The binder covers a surface of KhpA, an RNA-binding protein from Bifidobacteriaceae, that runs from a pair of helices across neighboring strands and their loops. The binder is an antibody Fv, with a heavy chain (HC) and a light chain (LC).

Target sequence: MLAQAVEHLIKNIVDFPDDVSVKSHENARGELIRVRVNPEDIGRVIGRNGRTANAVRTVIQAISDHKVRVDIMDVRK

Starting Fv: VH: QVELVQSGAEVKKPGESLKISCKGSGYTFTSYIIGWVRQAPGKGLEWMGEINLWDSTIEYSPSFQGQVTISADKSISTAYLQWSSLKASDTAMYYCARRAYSMPALDYWGQGTLVTVSS VL: DIALTQPASVSGSPGQSITISCTGTSSDDIDLEDLSWYQQHPGKAPKLMIYEVSKRPSGVSNRFSGSKSGNTASLTISGLQAEDEADYYCSSLSFSLFAKVFGGGTKLTVL

Every structure here is a computed model, and every outcome is a prediction drawn from such models, not a measurement. Binder residues are marked HC or LC and numbered sequentially along each chain; unmarked residues belong to KhpA. Each design is built on the best so far, the incumbent, and compared with it.

Glutamate in place of HC Asp55, in CDR-H2, is predicted to stabilize the complex greatly. The aspartate forms a salt bridge with Arg57 and a backbone hydrogen bond with Asn54, on the helical side of the site. Glutamate keeps the bridge and also rests against Ile46. Its extra methylene plausibly lets the charge reach the arginine more comfortably while adding nonpolar contact. Next door, HC Trp54 gains a hydrogen bond to the Gly47 backbone. This design becomes the incumbent.

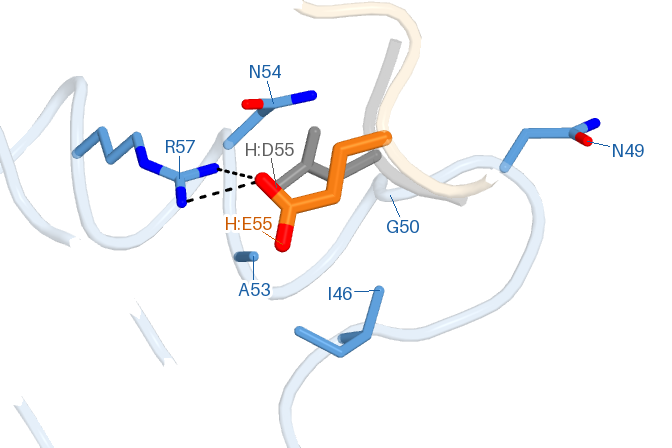
Glutamate (orange) in place of HC Asp55 (gray), with target residues including Ile46, Asn54 and Arg57 in blue. Each close-up shows one of several predicted models, with close polar atoms joined by dashes; only those that persist from model to model count as bonds in the text.

Threonine in place of HC Ser102, together with leucine in place of LC Phe95, is predicted to be harmless. In CDR-H3, the serine hydrogen-bonds to Asp74 and Arg76; threonine lies against Ile42 and Asp74 and makes a backbone hydrogen bond with Arg76. In CDR-L3, leucine gives up the phenylalanine's contact with Arg34 but retains those with His25 and Asn27. Both swaps broadly preserve side-chain character, which may be why little changes. The incumbent stays.

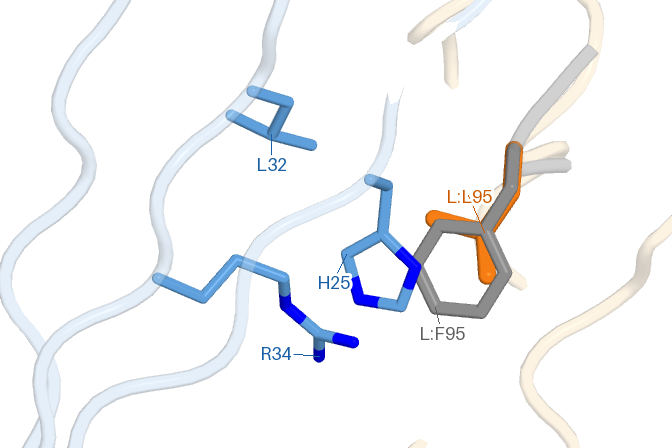
Leucine in place of LC Phe95, beside His25, Leu32 and Arg34.

With tryptophan in place of HC Ser102 and glutamate in place of HC Pro104, the prediction is impaired binding. The proline has no lasting contact with the target, whereas glutamate forms a salt bridge with Arg34. Tryptophan leans on Asp74 but loses the serine's hydrogen bonds. Those losses, or the bulk of the indole, may outweigh the new bridge, though the swaps cannot be judged separately. Neither is kept.

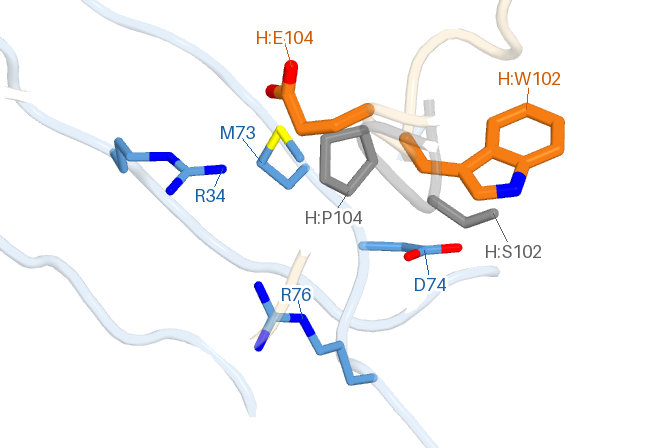
Tryptophan in place of HC Ser102 and glutamate in place of HC Pro104, with Arg34, Met73, Asp74 and Arg76.

At the same positions, asparagine in place of HC Ser102 and leucine in place of HC Pro104 are predicted to leave binding about unchanged. Asparagine, small and polar like serine, still hydrogen-bonds with Asp74 and Arg76. Leucine only grazes Arg34, and LC Leu93 loses its contact with that arginine. The loop seems to preserve what it has without adding much, and the incumbent stands.

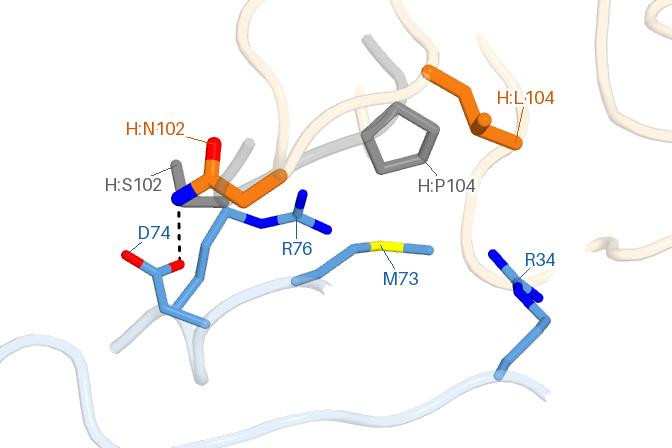
Asparagine in place of HC Ser102 and leucine in place of HC Pro104, with Arg34, Met73, Asp74 and Arg76.

Lysine in place of LC Phe98, in CDR-L3, is predicted to destabilize the complex severely. The phenylalanine nestles among His25, Asn27, Gly30, Glu31 and Leu32, and makes a backbone hydrogen bond with Arg69. The lysine variant cannot be placed reliably on the target, so its contacts are unknown. A flexible, charged chain is probably a poor substitute for a flat ring spread over these strands. The swap is dropped.

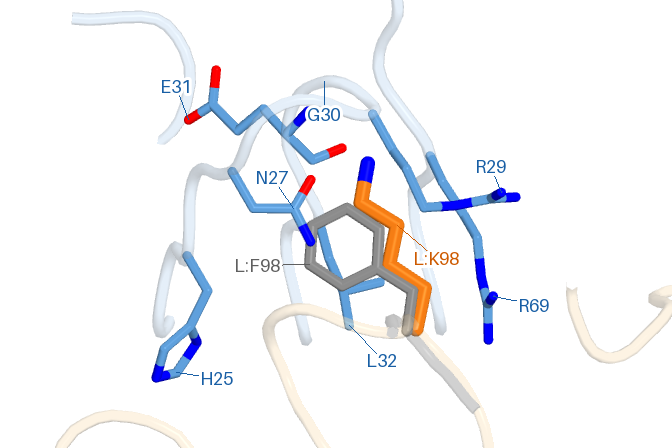
Lysine in place of LC Phe98, overlaid on the incumbent's pose, near His25, Asn27, Leu32 and Arg69.

Tryptophan in place of HC Glu55, paired with glutamine in place of HC Glu59, is predicted to be very harmful. In the incumbent these CDR-H2 glutamates form salt bridges with Arg57 and Arg69, respectively. The variant yields no trustworthy binding geometry. Removing both charges while putting a large ring beside the helices is a plausible cause, but the blame cannot be divided. The incumbent remains.

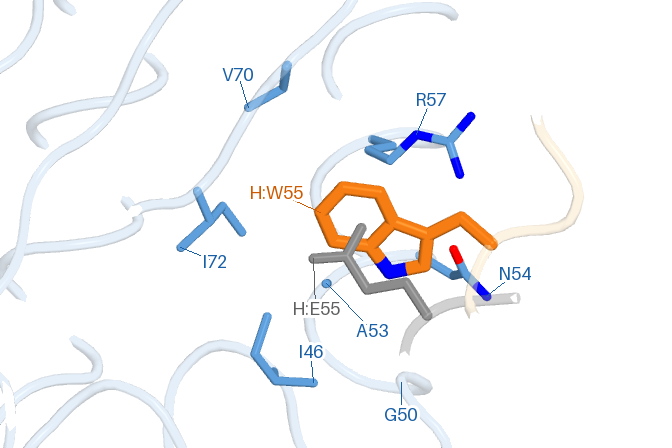
Tryptophan in place of HC Glu55, near Ile46, Ala53, Asn54 and Arg57.

Lysine in place of HC Met103 and phenylalanine in place of LC Leu93 are together predicted to improve binding. The methionine, in CDR-H3, has no consistent partner, while lysine lies along Asp74 and forms a salt bridge with it. In CDR-L3, the leucine touches only Arg34, and the larger ring reaches Leu32 and Arg69 as well. Either the new charge pair or the broader packing could account for the gain. Both swaps pass into the new incumbent.

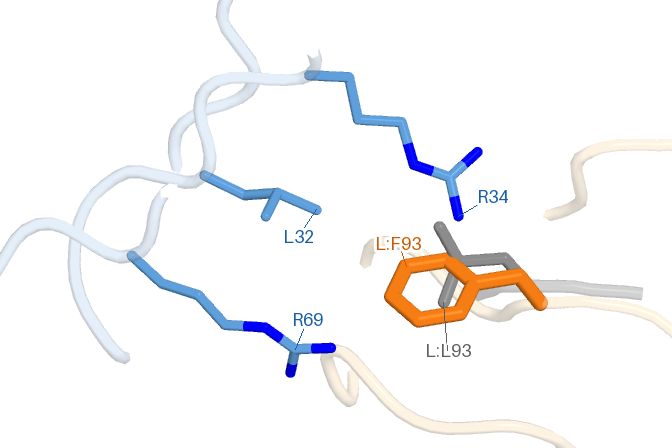
Phenylalanine in place of LC Leu93, with Leu32, Arg34 and Arg69.

In CDR-L1, glutamine in place of LC Asp34 is predicted to impair binding. The aspartate forms salt bridges with Arg36 and Arg76; glutamine loses them and settles against Met73. A neutral amide cannot offset the charge of clustered arginines as a carboxylate does, which is the likely cost. The aspartate is retained.

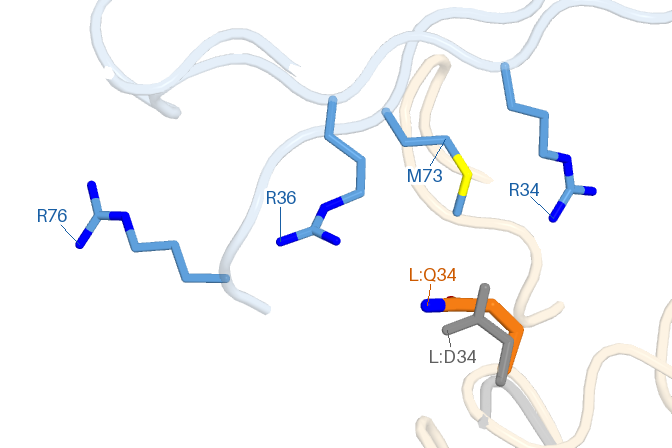
Glutamine in place of LC Asp34, with the target's Arg34, Arg36, Met73 and Arg76.

A design with serine in place of LC Asp31 and phenylalanine in place of LC Asp34 is predicted to destabilize the complex greatly. LC Asp31 pairs with the target's Arg34 and Arg76, whereas serine offers just a hydrogen bond to Arg34. Phenylalanine exchanges the salt bridges of LC Asp34 for packing against Arg36 and Met73. Although LC Glu33 picks up a bridge to Arg36, this apparently cannot make up for losing both aspartates. The design is set aside.

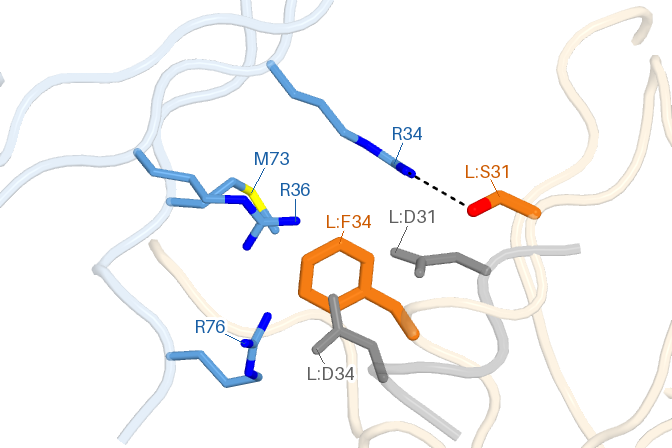
Serine in place of LC Asp31 and phenylalanine in place of LC Asp34, with Arg34, Arg36, Met73 and Arg76.

Isoleucine in place of LC Leu35 is predicted to be harmless. Neither side chain makes sustained contact with KhpA, and the two are alike in size and hydrophobicity. Elsewhere HC Lys103 loses its packing against Asp74, with no evident penalty. The incumbent keeps its leucine.

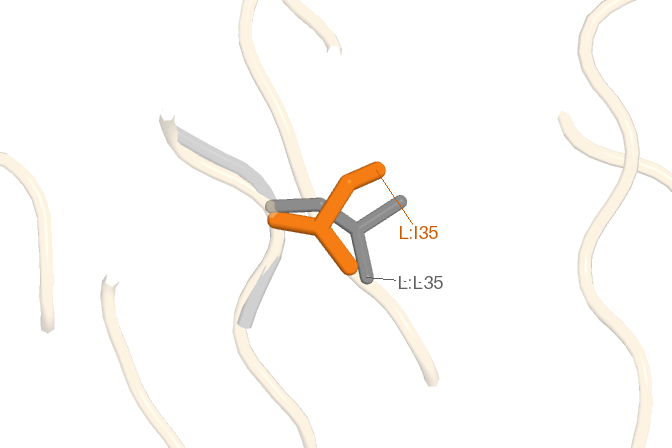
Isoleucine in place of LC Leu35, with no target residue near enough to show.

Putting tryptophan in place of LC Asp31 is predicted to impair binding severely. The indole rests on Arg34, but the aspartate's salt bridges to Arg34 and Arg76 are gone. LC Asp34 also switches from Arg76 to Arg34, and Arg76 ends up near the like charge of LC Lys55. Because this swap comes alone, it shows that LC position 31 matters in the models, probably because packing against an arginine cannot replace balancing its charge. The incumbent holds.

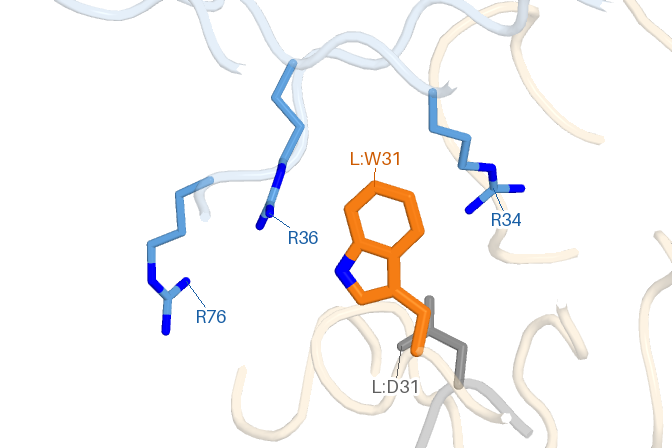
Tryptophan in place of LC Asp31, with Arg34, Arg36 and Arg76.

Methionine in place of HC Glu59, combined with glycine in place of LC Asp31, is predicted to be very harmful. Methionine lies against Arg69 as the glutamate does, but without the salt bridge. Glycine keeps none of the aspartate's contacts. The binder shifts on the target, and LC Asp34 leaves Arg36 and Arg76 for Arg34. Given the preceding design, the loss of LC Asp31 is the stronger suspect, though this pair does not isolate it. Neither swap goes forward.

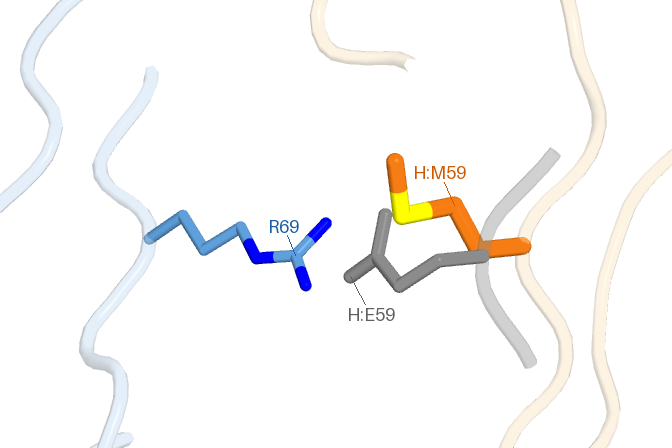
Methionine in place of HC Glu59, beside Arg69.

Tyrosine in place of HC Ser102 and histidine in place of LC Ser96 are predicted to destabilize the complex. In this incumbent, HC Ser102 touches Ile42 and Met73 and hydrogen-bonds to Asp74. Tyrosine keeps that packing and extends it to Asp74, but its hydrogen bond there runs between backbones. Histidine preserves the backbone hydrogen bond of LC Ser96 with Asn27. Elsewhere, HC Trp54, HC Glu55 and LC Phe95 lose hydrogen bonds. As with tryptophan earlier, a large ring at HC position 102 may disturb the wider fit, although neither ring is tested alone. The incumbent is unchanged.

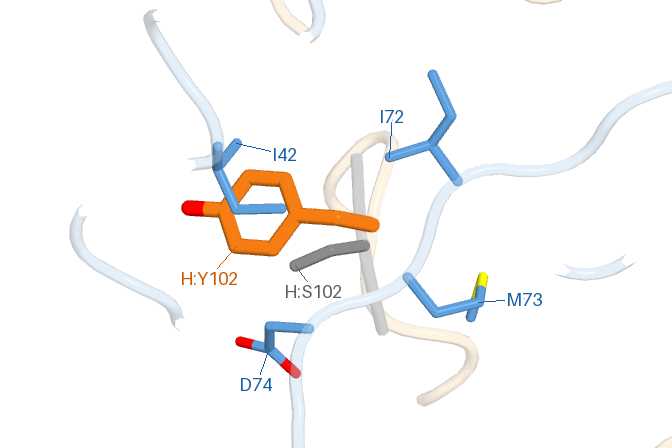
Tyrosine in place of HC Ser102, with Ile42, Ile72, Met73 and Asp74.

Isoleucine in place of HC Trp54, along with isoleucine in place of LC Leu97, is predicted to be helpful. The tryptophan lies against Gly43, Ile46 and Asn49 and has hydrogen bonds with the backbones of Gly47 and Gly50. Its replacement merely brushes Ile46, Asn49, Gly50 and Asn54. At LC position 97, old and new side chains both just skim Asn27 and Arg29. HC Glu55 gains contact with Ala53 and LC Asp34 adds a bridge to Arg34, but other hydrogen bonds disappear, and the contacts do not clearly explain the gain. This design becomes the incumbent.

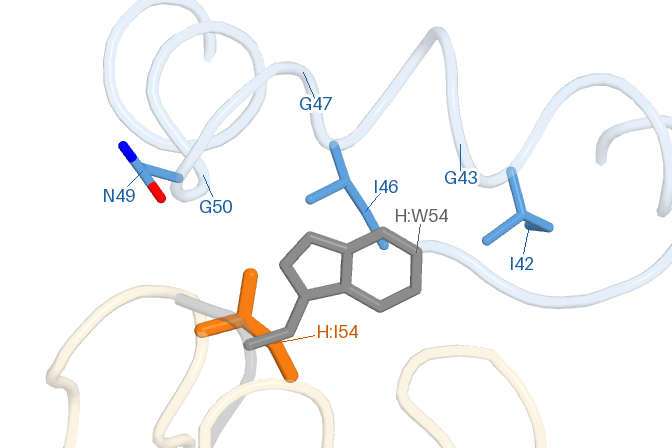
Isoleucine in place of HC Trp54, near Gly43, Ile46, Gly47, Asn49 and Gly50.

Leucine in place of LC Phe93 restores the starting residue and is predicted to make little difference. The ring spans Leu32, Arg34 and Arg69, while leucine reaches only Arg34. The extra packing thus seems dispensable. This suggests that HC Lys103 supplies most of the earlier joint gain, with the caveat that the surrounding design now differs. Phenylalanine stays.

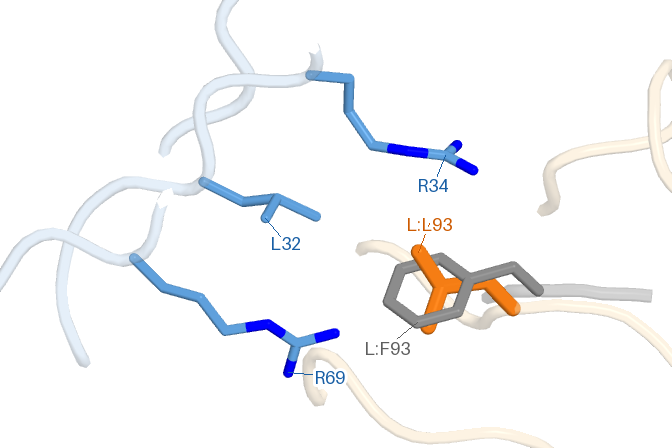
Leucine in place of LC Phe93, with Leu32, Arg34 and Arg69.

With methionine in place of HC Tyr101 and arginine in place of LC Asp31, binding is predicted to be impaired. Methionine maintains the tyrosine's nonpolar contacts with Ile46 and Ile72 and also reaches Asp74. The aspartate, which now pairs with Arg36, gives way to an arginine that hydrogen-bonds to His25 but brings positive charge up against Arg34. The binder moves, leaving HC Arg99 close to Arg69 too. A lost salt bridge and added repulsion are likely causes, though the methionine may contribute. Both swaps are discarded.

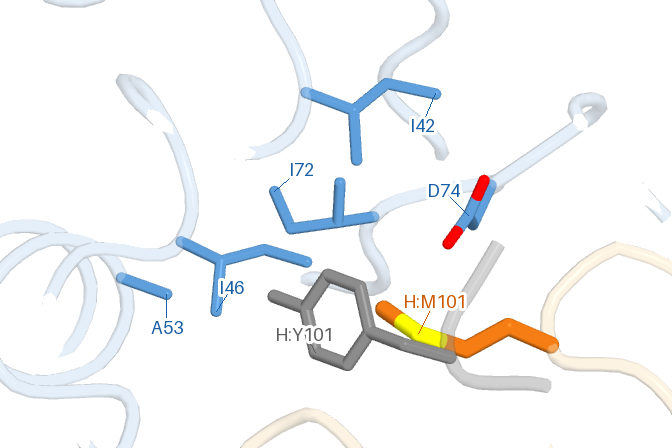
Methionine in place of HC Tyr101, near Ile42, Ile46, Ile72 and Asp74.

Leucine in place of HC Glu59 and alanine in place of HC Pro104 are predicted to be harmless. Leucine keeps the packing against Arg69 without the salt bridge, and alanine only lightly meets Met73, where the proline now sits. New backbone hydrogen bonds with Asn54, Arg57 and Arg29 may compensate. The charge at HC position 59 therefore looks optional, which points toward the partner swaps as the main trouble in the earlier designs that remove it. The incumbent stays.

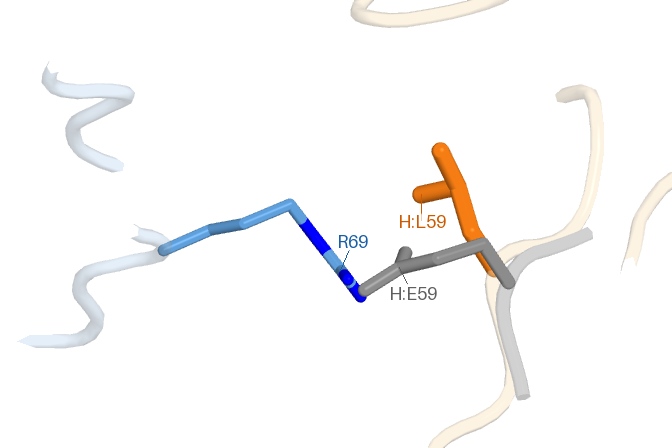
Leucine in place of HC Glu59, beside Arg69.

The best design overall is this incumbent, which differs from the start by carrying HC Ile54, HC Glu55, HC Lys103, LC Phe93 and LC Ile97. It is predicted to form a far more stable complex than the starting Fv.

Its sequence: VH: QVELVQSGAEVKKPGESLKISCKGSGYTFTSYIIGWVRQAPGKGLEWMGEINLIESTIEYSPSFQGQVTISADKSISTAYLQWSSLKASDTAMYYCARRAYSKPALDYWGQGTLVTVSS VL: DIALTQPASVSGSPGQSITISCTGTSSDDIDLEDLSWYQQHPGKAPKLMIYEVSKRPSGVSNRFSGSKSGNTASLTISGLQAEDEADYYCSSFSFSIFAKVFGGGTKLTVL

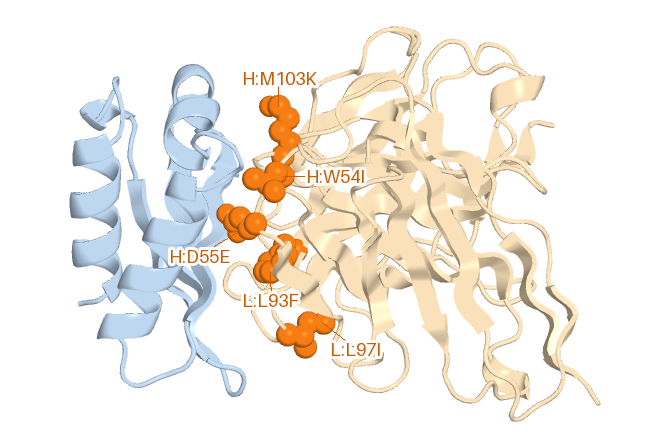
The whole final complex, with KhpA in pale blue, the binder in pale orange and the side chains that differ from the start as orange spheres.

Against this surface, the predictions favor well-placed acids above all. LC Asp31 and LC Asp34 face the cluster of Arg34, Arg36 and Arg76, and every design that replaces either fares worse. At HC position 55, beside the helix bearing Ala53, Asn54 and Arg57, glutamate is strongly preferred to aspartate, although its salt bridge to Arg57 is absent from the final model. Positive charge appears useful where it has an acidic partner, as HC Lys103 does in Asp74.

The models also favor keeping the ring of LC Phe98 over the strands around His25 and Leu32, and a small polar residue at HC position 102. HC Tyr101 covers Ile46 and Ile72, but its importance is not tested alone. There is more latitude at LC positions 93 and 95, which accept leucine or phenylalanine, and at HC positions 59 and 104, while HC position 54 does not need a large ring. The swaps to avoid, by these predictions, are those that neutralize or reverse the charge of LC Asp31 or LC Asp34, put lysine at LC position 98 or, less certainly, bring a bulky aromatic to HC position 55 or 102.